Scientist: The target is the C-terminal domain-containing protein of the HTH-type transcriptional repressor Sco4008 family, from Actinomycetes, possibly just one domain of it. The binder is a 66-residue minibinder.

Target sequence: MPFDVDDLPGYAEAIFDHLVARPDLMRLRLWKLLERPSATGLEPGAFRHKTAEVAQAQQHGDLARDMGPEDLLTMVLAAAQAWFWAIEGADAQEDVQSWSAQRLAEHRAAVVEAARRISEPKPARP

Starting binder: MSKKEKKKKEEEIEELKEEILDLADEIFEVADEYVDTGDPKIAEKLDKLLEEVYEEFEKLEKLESQ

Co-folded model of the target and the binder:
């Protein structure tokens, strides 16, 4: 499914599912950051294309406008990735595939909900 | 180990790291494309690249442990 600016919660969900399936991607990204701590650790071409779509959707009133398009997309991406950066006691597992199905399902739902809250248009102040 | 041998090994390690960094950039680009498309052919390409970078990490580990 292509990136769909009309479904940022679904995009966050797809990223989370992909990272669960391929946890080596996050490990590789961390290694690169430590070896070359540059200002451009993100994939800038794909990011710029997606932020342009977000900006257009914001202009049409289809997405939240309380932050810029780059910040909005960054927050959605961060929601999907947060689990893999967190280290909390026994839940910081050596192998993410050993996590219980219930725990994965609960966090997946939290990622989707966070992305929805971030991206949905906000009501005008009373 | 001589000064020349130590410097040559450090250069070999850095060259291998640069190869791994180039692979990583390709892997991230392909991973982005897979998330966007869901295309199983791109998933296959991604998995092959991950296997390749794993092999390069094994070479790096051996060099750094010597």

What is the site like?

Colleague: It is mostly helical. Target L25, L28 and W31 offer a hydrophobic surface, with K32, E35 and R36 toward one end and Y11, H18 and R22 toward the other. Both binder helices reach it. All structures and outcomes here are computed, not measured, so any effect on binding may be mistaken.

Scientist: What does A43G do in the first round?

Colleague: Binder A43, in helix 2, only grazes target R22. The ranking is essentially unchanged. Glycine grazes R22 too, so the methyl group seems to add little. The parent sequence, our best so far, stays.

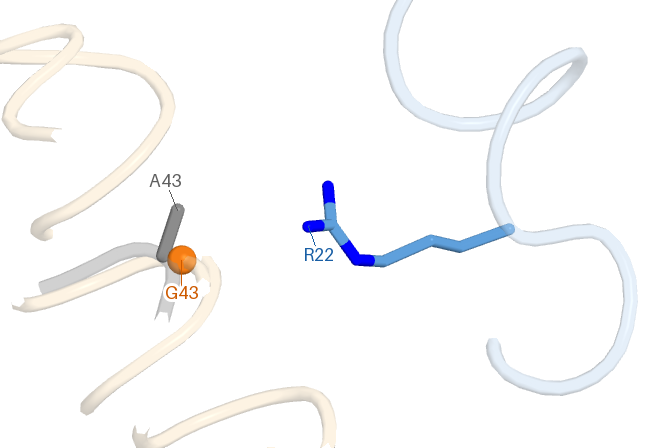
A43G beside target R22, with the old side chain gray, the new one orange and target residues blue. These views use one predicted model apiece and draw its polar contacts as dashes; the discussion ignores those that don't recur across predictions.

Scientist: What about D32E+L60R?

Colleague: Binder D32 brushes target A46 and K50, and L60 brushes target W31. The pair ranks far worse. Salt bridges form from E32 to target K50 and R60 to target E35, while binder E14 loses its bridge to target R36. These contacts don't explain so large a drop.

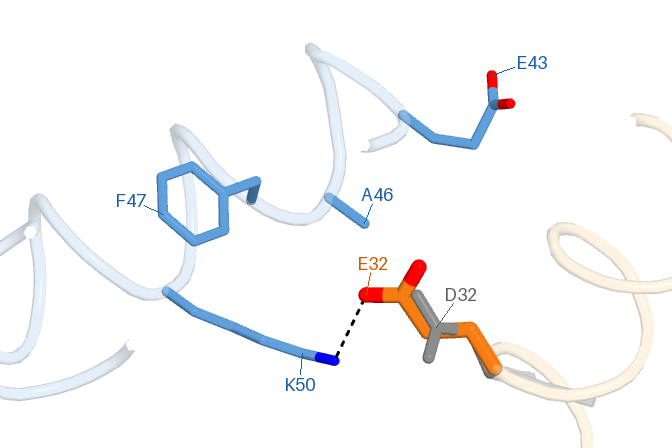
D32E with target E43, A46, F47 and K50.

Scientist: And L46V+Y54K, in helix 2?

Colleague: Binder L46 rests against target R22, while Y54 has no lasting target contact. The predicted effect is positive, making this the parent sequence. V46 lightly touches target H18, R22 and L25, K54 stays clear, and binder L50 now meets R22. The smaller valine may let the helix settle, but either substitution could be responsible.

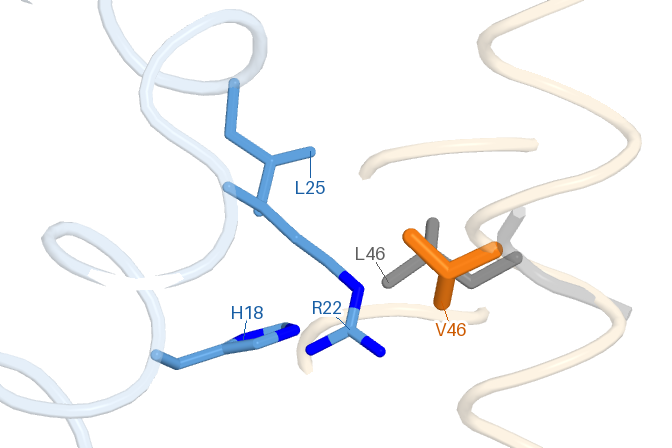
L46V with target H18, R22 and L25.

Scientist: How does A31L+T37I fare?

Colleague: Binder A31 lies against target L25, and T37 skims target M1. Together they are far inferior by the score. L31 keeps L25 and I37 reaches target H18, but binder V35 loses H18, and I27 loses target L28. Added bulk may shift helix 1, though neither substitution is isolated.

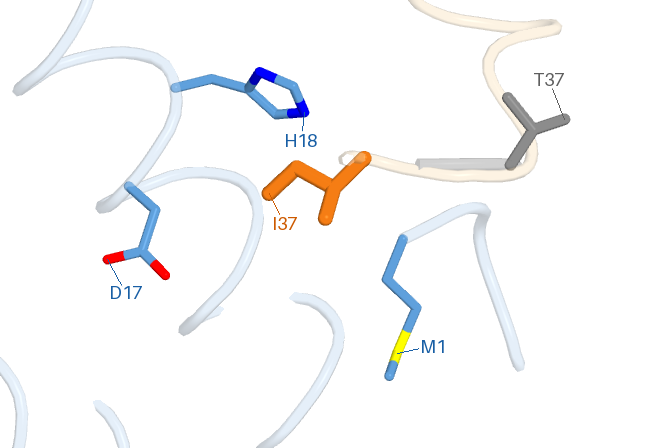
T37I with target M1, D17 and H18, the old binder laid onto the new pose.

Scientist: What happens with A24L?

Colleague: Binder A24 sits against target L28. Leucine ranks about level, so the parent sequence stands. It adds target W31, but binder I27 loses L28, and binder A31 and L50 lose target L25. Gains and losses plausibly cancel.

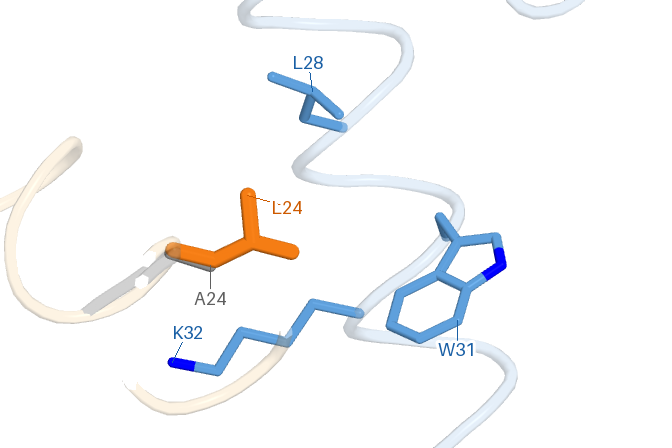
A24L with target L28, W31 and K32.

Scientist: And T37L alone?

Colleague: Binder T37 has just that faint contact with target M1. The substitution is expected to hurt. L37 reaches target H18 and R22, while binder Y34 loses H18, and I27 and A31 lose their target leucines. As with isoleucine, a hydrophobic group here seems to pull the binder into a different pose.

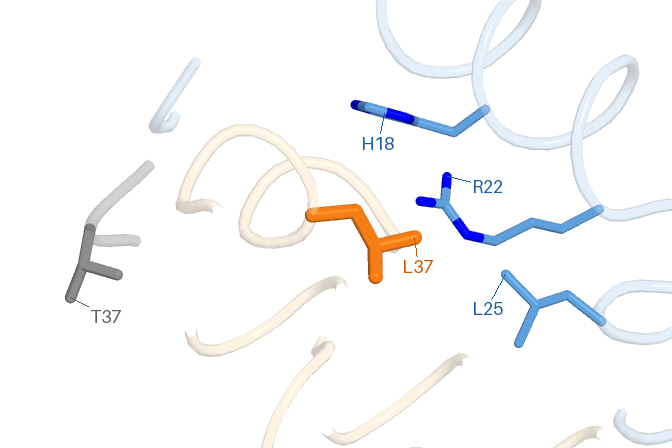
T37L with target H18, R22 and L25, the old binder laid onto the new pose.

Scientist: What comes of K17A+F57Y?

Colleague: Binder K17 lies along target W31 and forms a salt bridge with E35, while binder F57 contacts target L28 and W31. The predicted effect is strongly negative. The binder cannot be placed reliably, so there are no new contacts to read. Losing the bridge or putting a hydroxyl on a hydrophobic patch could each matter.

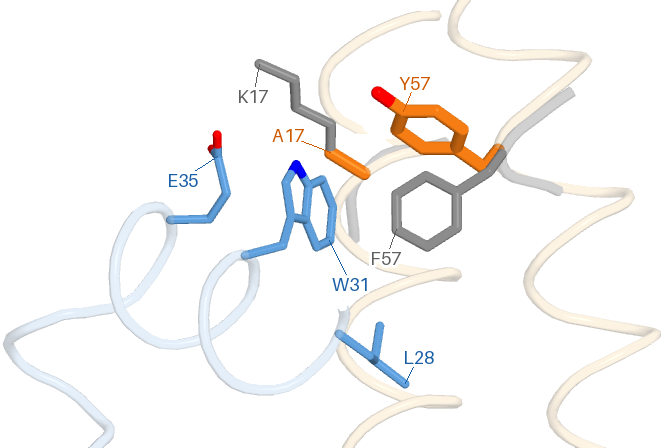
K17A+F57Y with target L28, W31 and E35.

Scientist: Where does F28M+D36F land?

Colleague: Binder F28 covers target L28 and R29; D36 touches target F3 and pairs with K50. This ranks worse. M28 adds target L25, and F36 meets target P2, F3, Y11 and K50, with a backbone hydrogen bond to M1. The broader contact may not repay losing the ring at 28 or the salt bridge at 36.

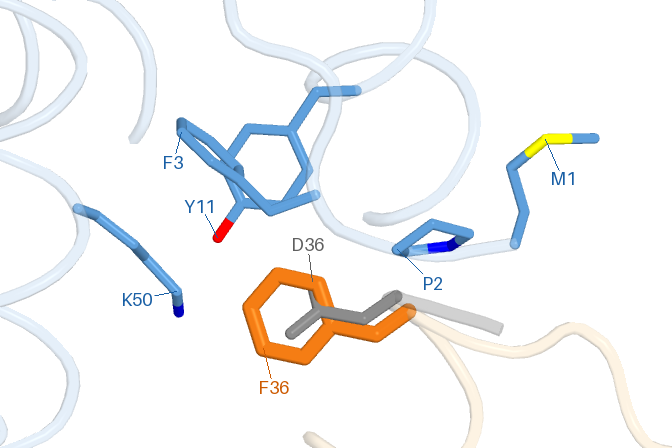
D36F with target M1, P2, F3, Y11 and K50.

Scientist: What does L21P do?

Colleague: Binder L21 nestles among target W31, K32 and R36. Proline is expected to hurt badly. It touches the same residues, but binder E14 and K17 lose their salt bridges. Lacking a backbone NH, proline probably distorts helix 1.

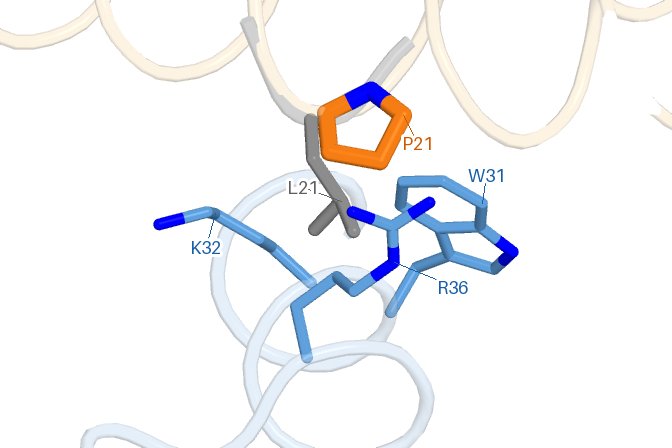
L21P with target W31, K32 and R36.

Scientist: And V46Y?

Colleague: Binder V46 is in light contact with target H18, R22 and L25. Tyrosine ranks much worse. It presses against them and hydrogen-bonds to H18, while binder L50 loses L25. The ring is probably too large for this space, despite its hydrogen bond.

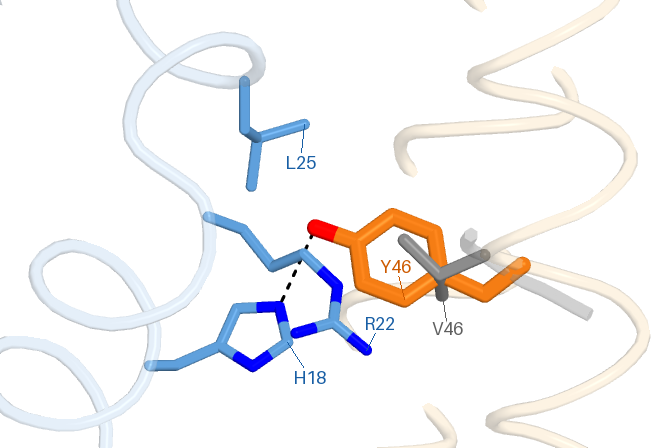
V46Y with target H18, R22 and L25.

Scientist: How about K17M+F28V?

Colleague: Binder K17 holds target W31 and E35, and F28 spans target L28 and R29. The result is far inferior by the score. M17 retains only W31, and V28 only R29. Both the missing charge pair and the reduced hydrophobic cover could contribute.

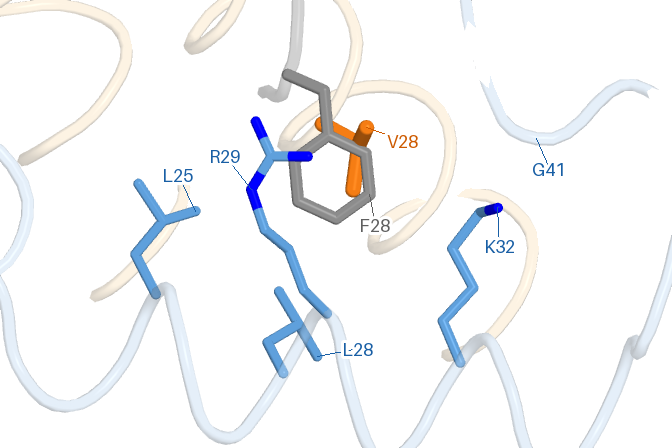
F28V with target L25, L28, R29, K32 and G41.

Scientist: What is predicted for L21Q+T37M?

Colleague: Binder L21 contacts target W31, K32 and R36, with T37 just reaching target M1. A large negative effect is predicted. Q21 keeps those neighbours, M37 skims target M1 and P2, and binder A31 loses target L25. A polar amide may suit W31 poorly, but methionine could share the blame.

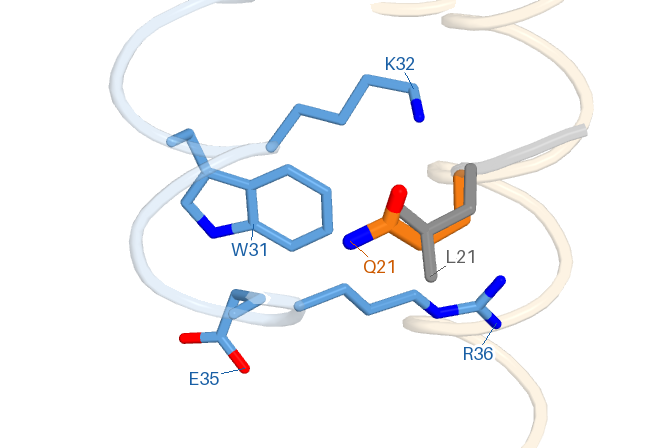
L21Q with target W31, K32, E35 and R36.

Scientist: What about shortening E14, with E14D?

Colleague: Binder E14 forms a salt bridge with target R36 but also sits near the like-charged target E35. The predicted effect is neutral, and it is not kept. D14 has no persistent target contact. Perhaps attraction and repulsion disappear together, or the bridge matters little.

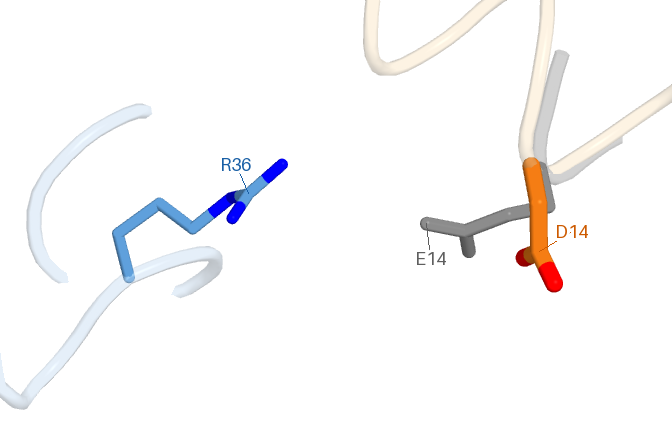
E14D with target R36.

Scientist: And reversing a charge, with K17D?

Colleague: Binder K17 has its contact with target W31 and its bridge to E35. Aspartate ranks worse. It loses both and puts a negative charge near E35. This single substitution suggests that lysine's length and positive charge suit the spot.

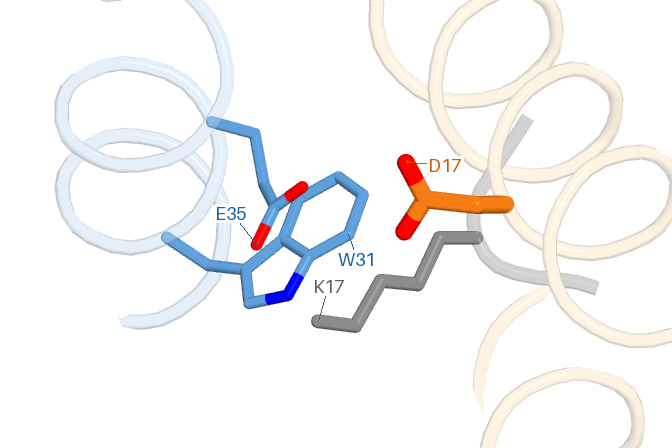
K17D with target W31 and E35.

Scientist: How does V35A+L60N turn out?

Colleague: Binder V35 fits against target Y11, I15 and H18, while L60 grazes target W31. The pair is expected to hurt greatly. A35 only brushes target M1, P2 and F3, and N60 has no stable contact. Vacating valine's niche is a likely cause, though the change at 60 may contribute.

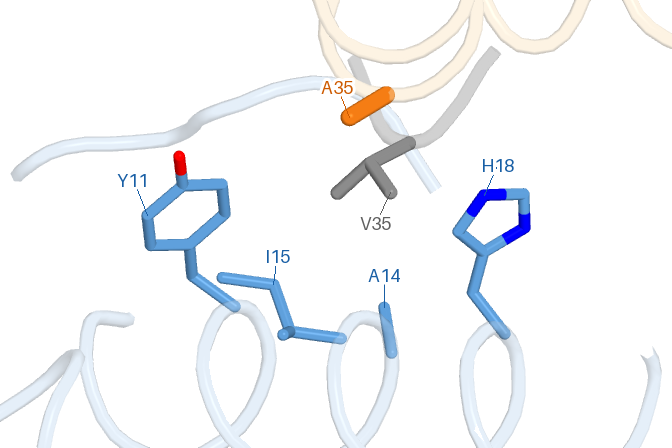
V35A with target Y11, A14, I15 and H18.

Scientist: What about E14F+F28K?

Colleague: Binder E14 pairs with target R36, and F28 lies over target L28 and R29. This ranks far worse. Neither new side chain keeps hold of the target. Since E14D shows the bridge can go, I suspect lysine, a poor match for leucine and arginine, but it is not isolated.

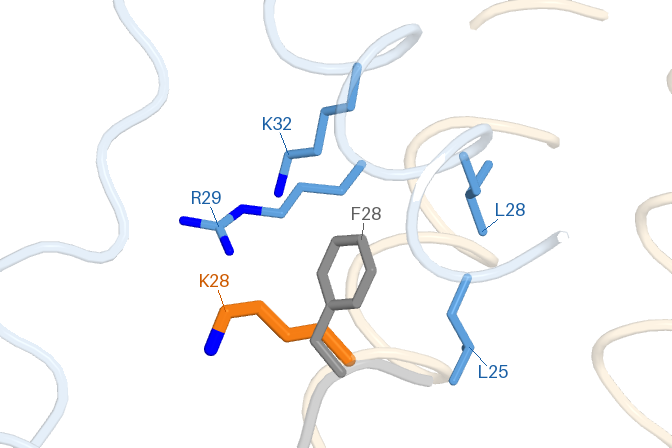
F28K with target L25, L28, R29 and K32.

Scientist: And A31S?

Colleague: Binder A31 rests on target L25. Serine is superior by the score and joins the parent sequence. S31 contacts target H18 and hydrogen-bonds to it, and binder V46 now sits firmly against H18 too. A small hydroxyl probably gives the histidine a partner without crowding it.

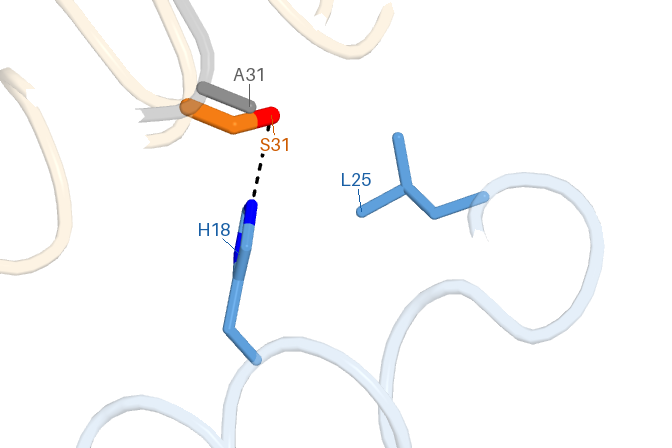
A31S with target H18 and L25.

Scientist: Which design is best overall?

Colleague: The one carrying A31S+L46V+Y54K. It ranks far better than the start, and its interface is predicted with confidence.

Final binder: MSKKEKKKKEEEIEELKEEILDLADEIFEVSDEYVDTGDPKIAEKVDKLLEEVKEEFEKLEKLESQ

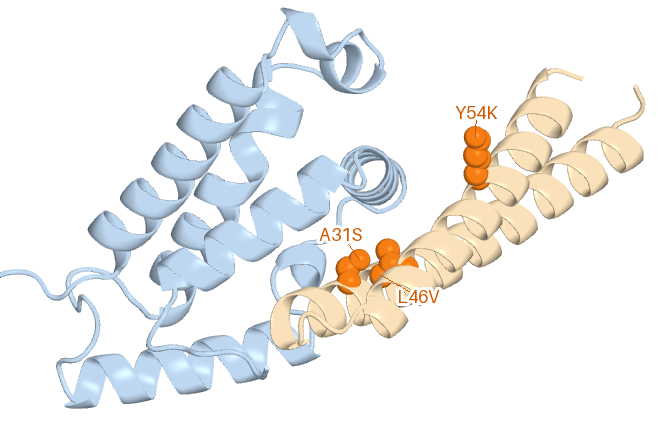
The final complex, with the target pale blue, the binder pale orange and side chains that differ from the start as orange spheres.

Scientist: So what does this target want from a binder?

Colleague: The predictions favor hydrophobic cover for target L28 and W31, supplied by binder I20, L21, A24, I27, F28 and F57, with binder V35 against target Y11, I15 and H18. The evidence for F28, V35 and F57 comes from paired substitutions, so it is less certain.

Around target H18, they favor small side chains, with serine at binder 31 and valine at 46. Among the charges, binder K17 opposite target E35 has the clearest support. Binder D25, D36 and D47 also pair with target K32, K50 and R22, whereas the bridge from E14 looks dispensable.

They disfavor proline at binder 21, an acid at 17, a large ring at 46 and bulky hydrophobic groups at 37. Extra contacts often come with a worse prediction when existing ones are displaced.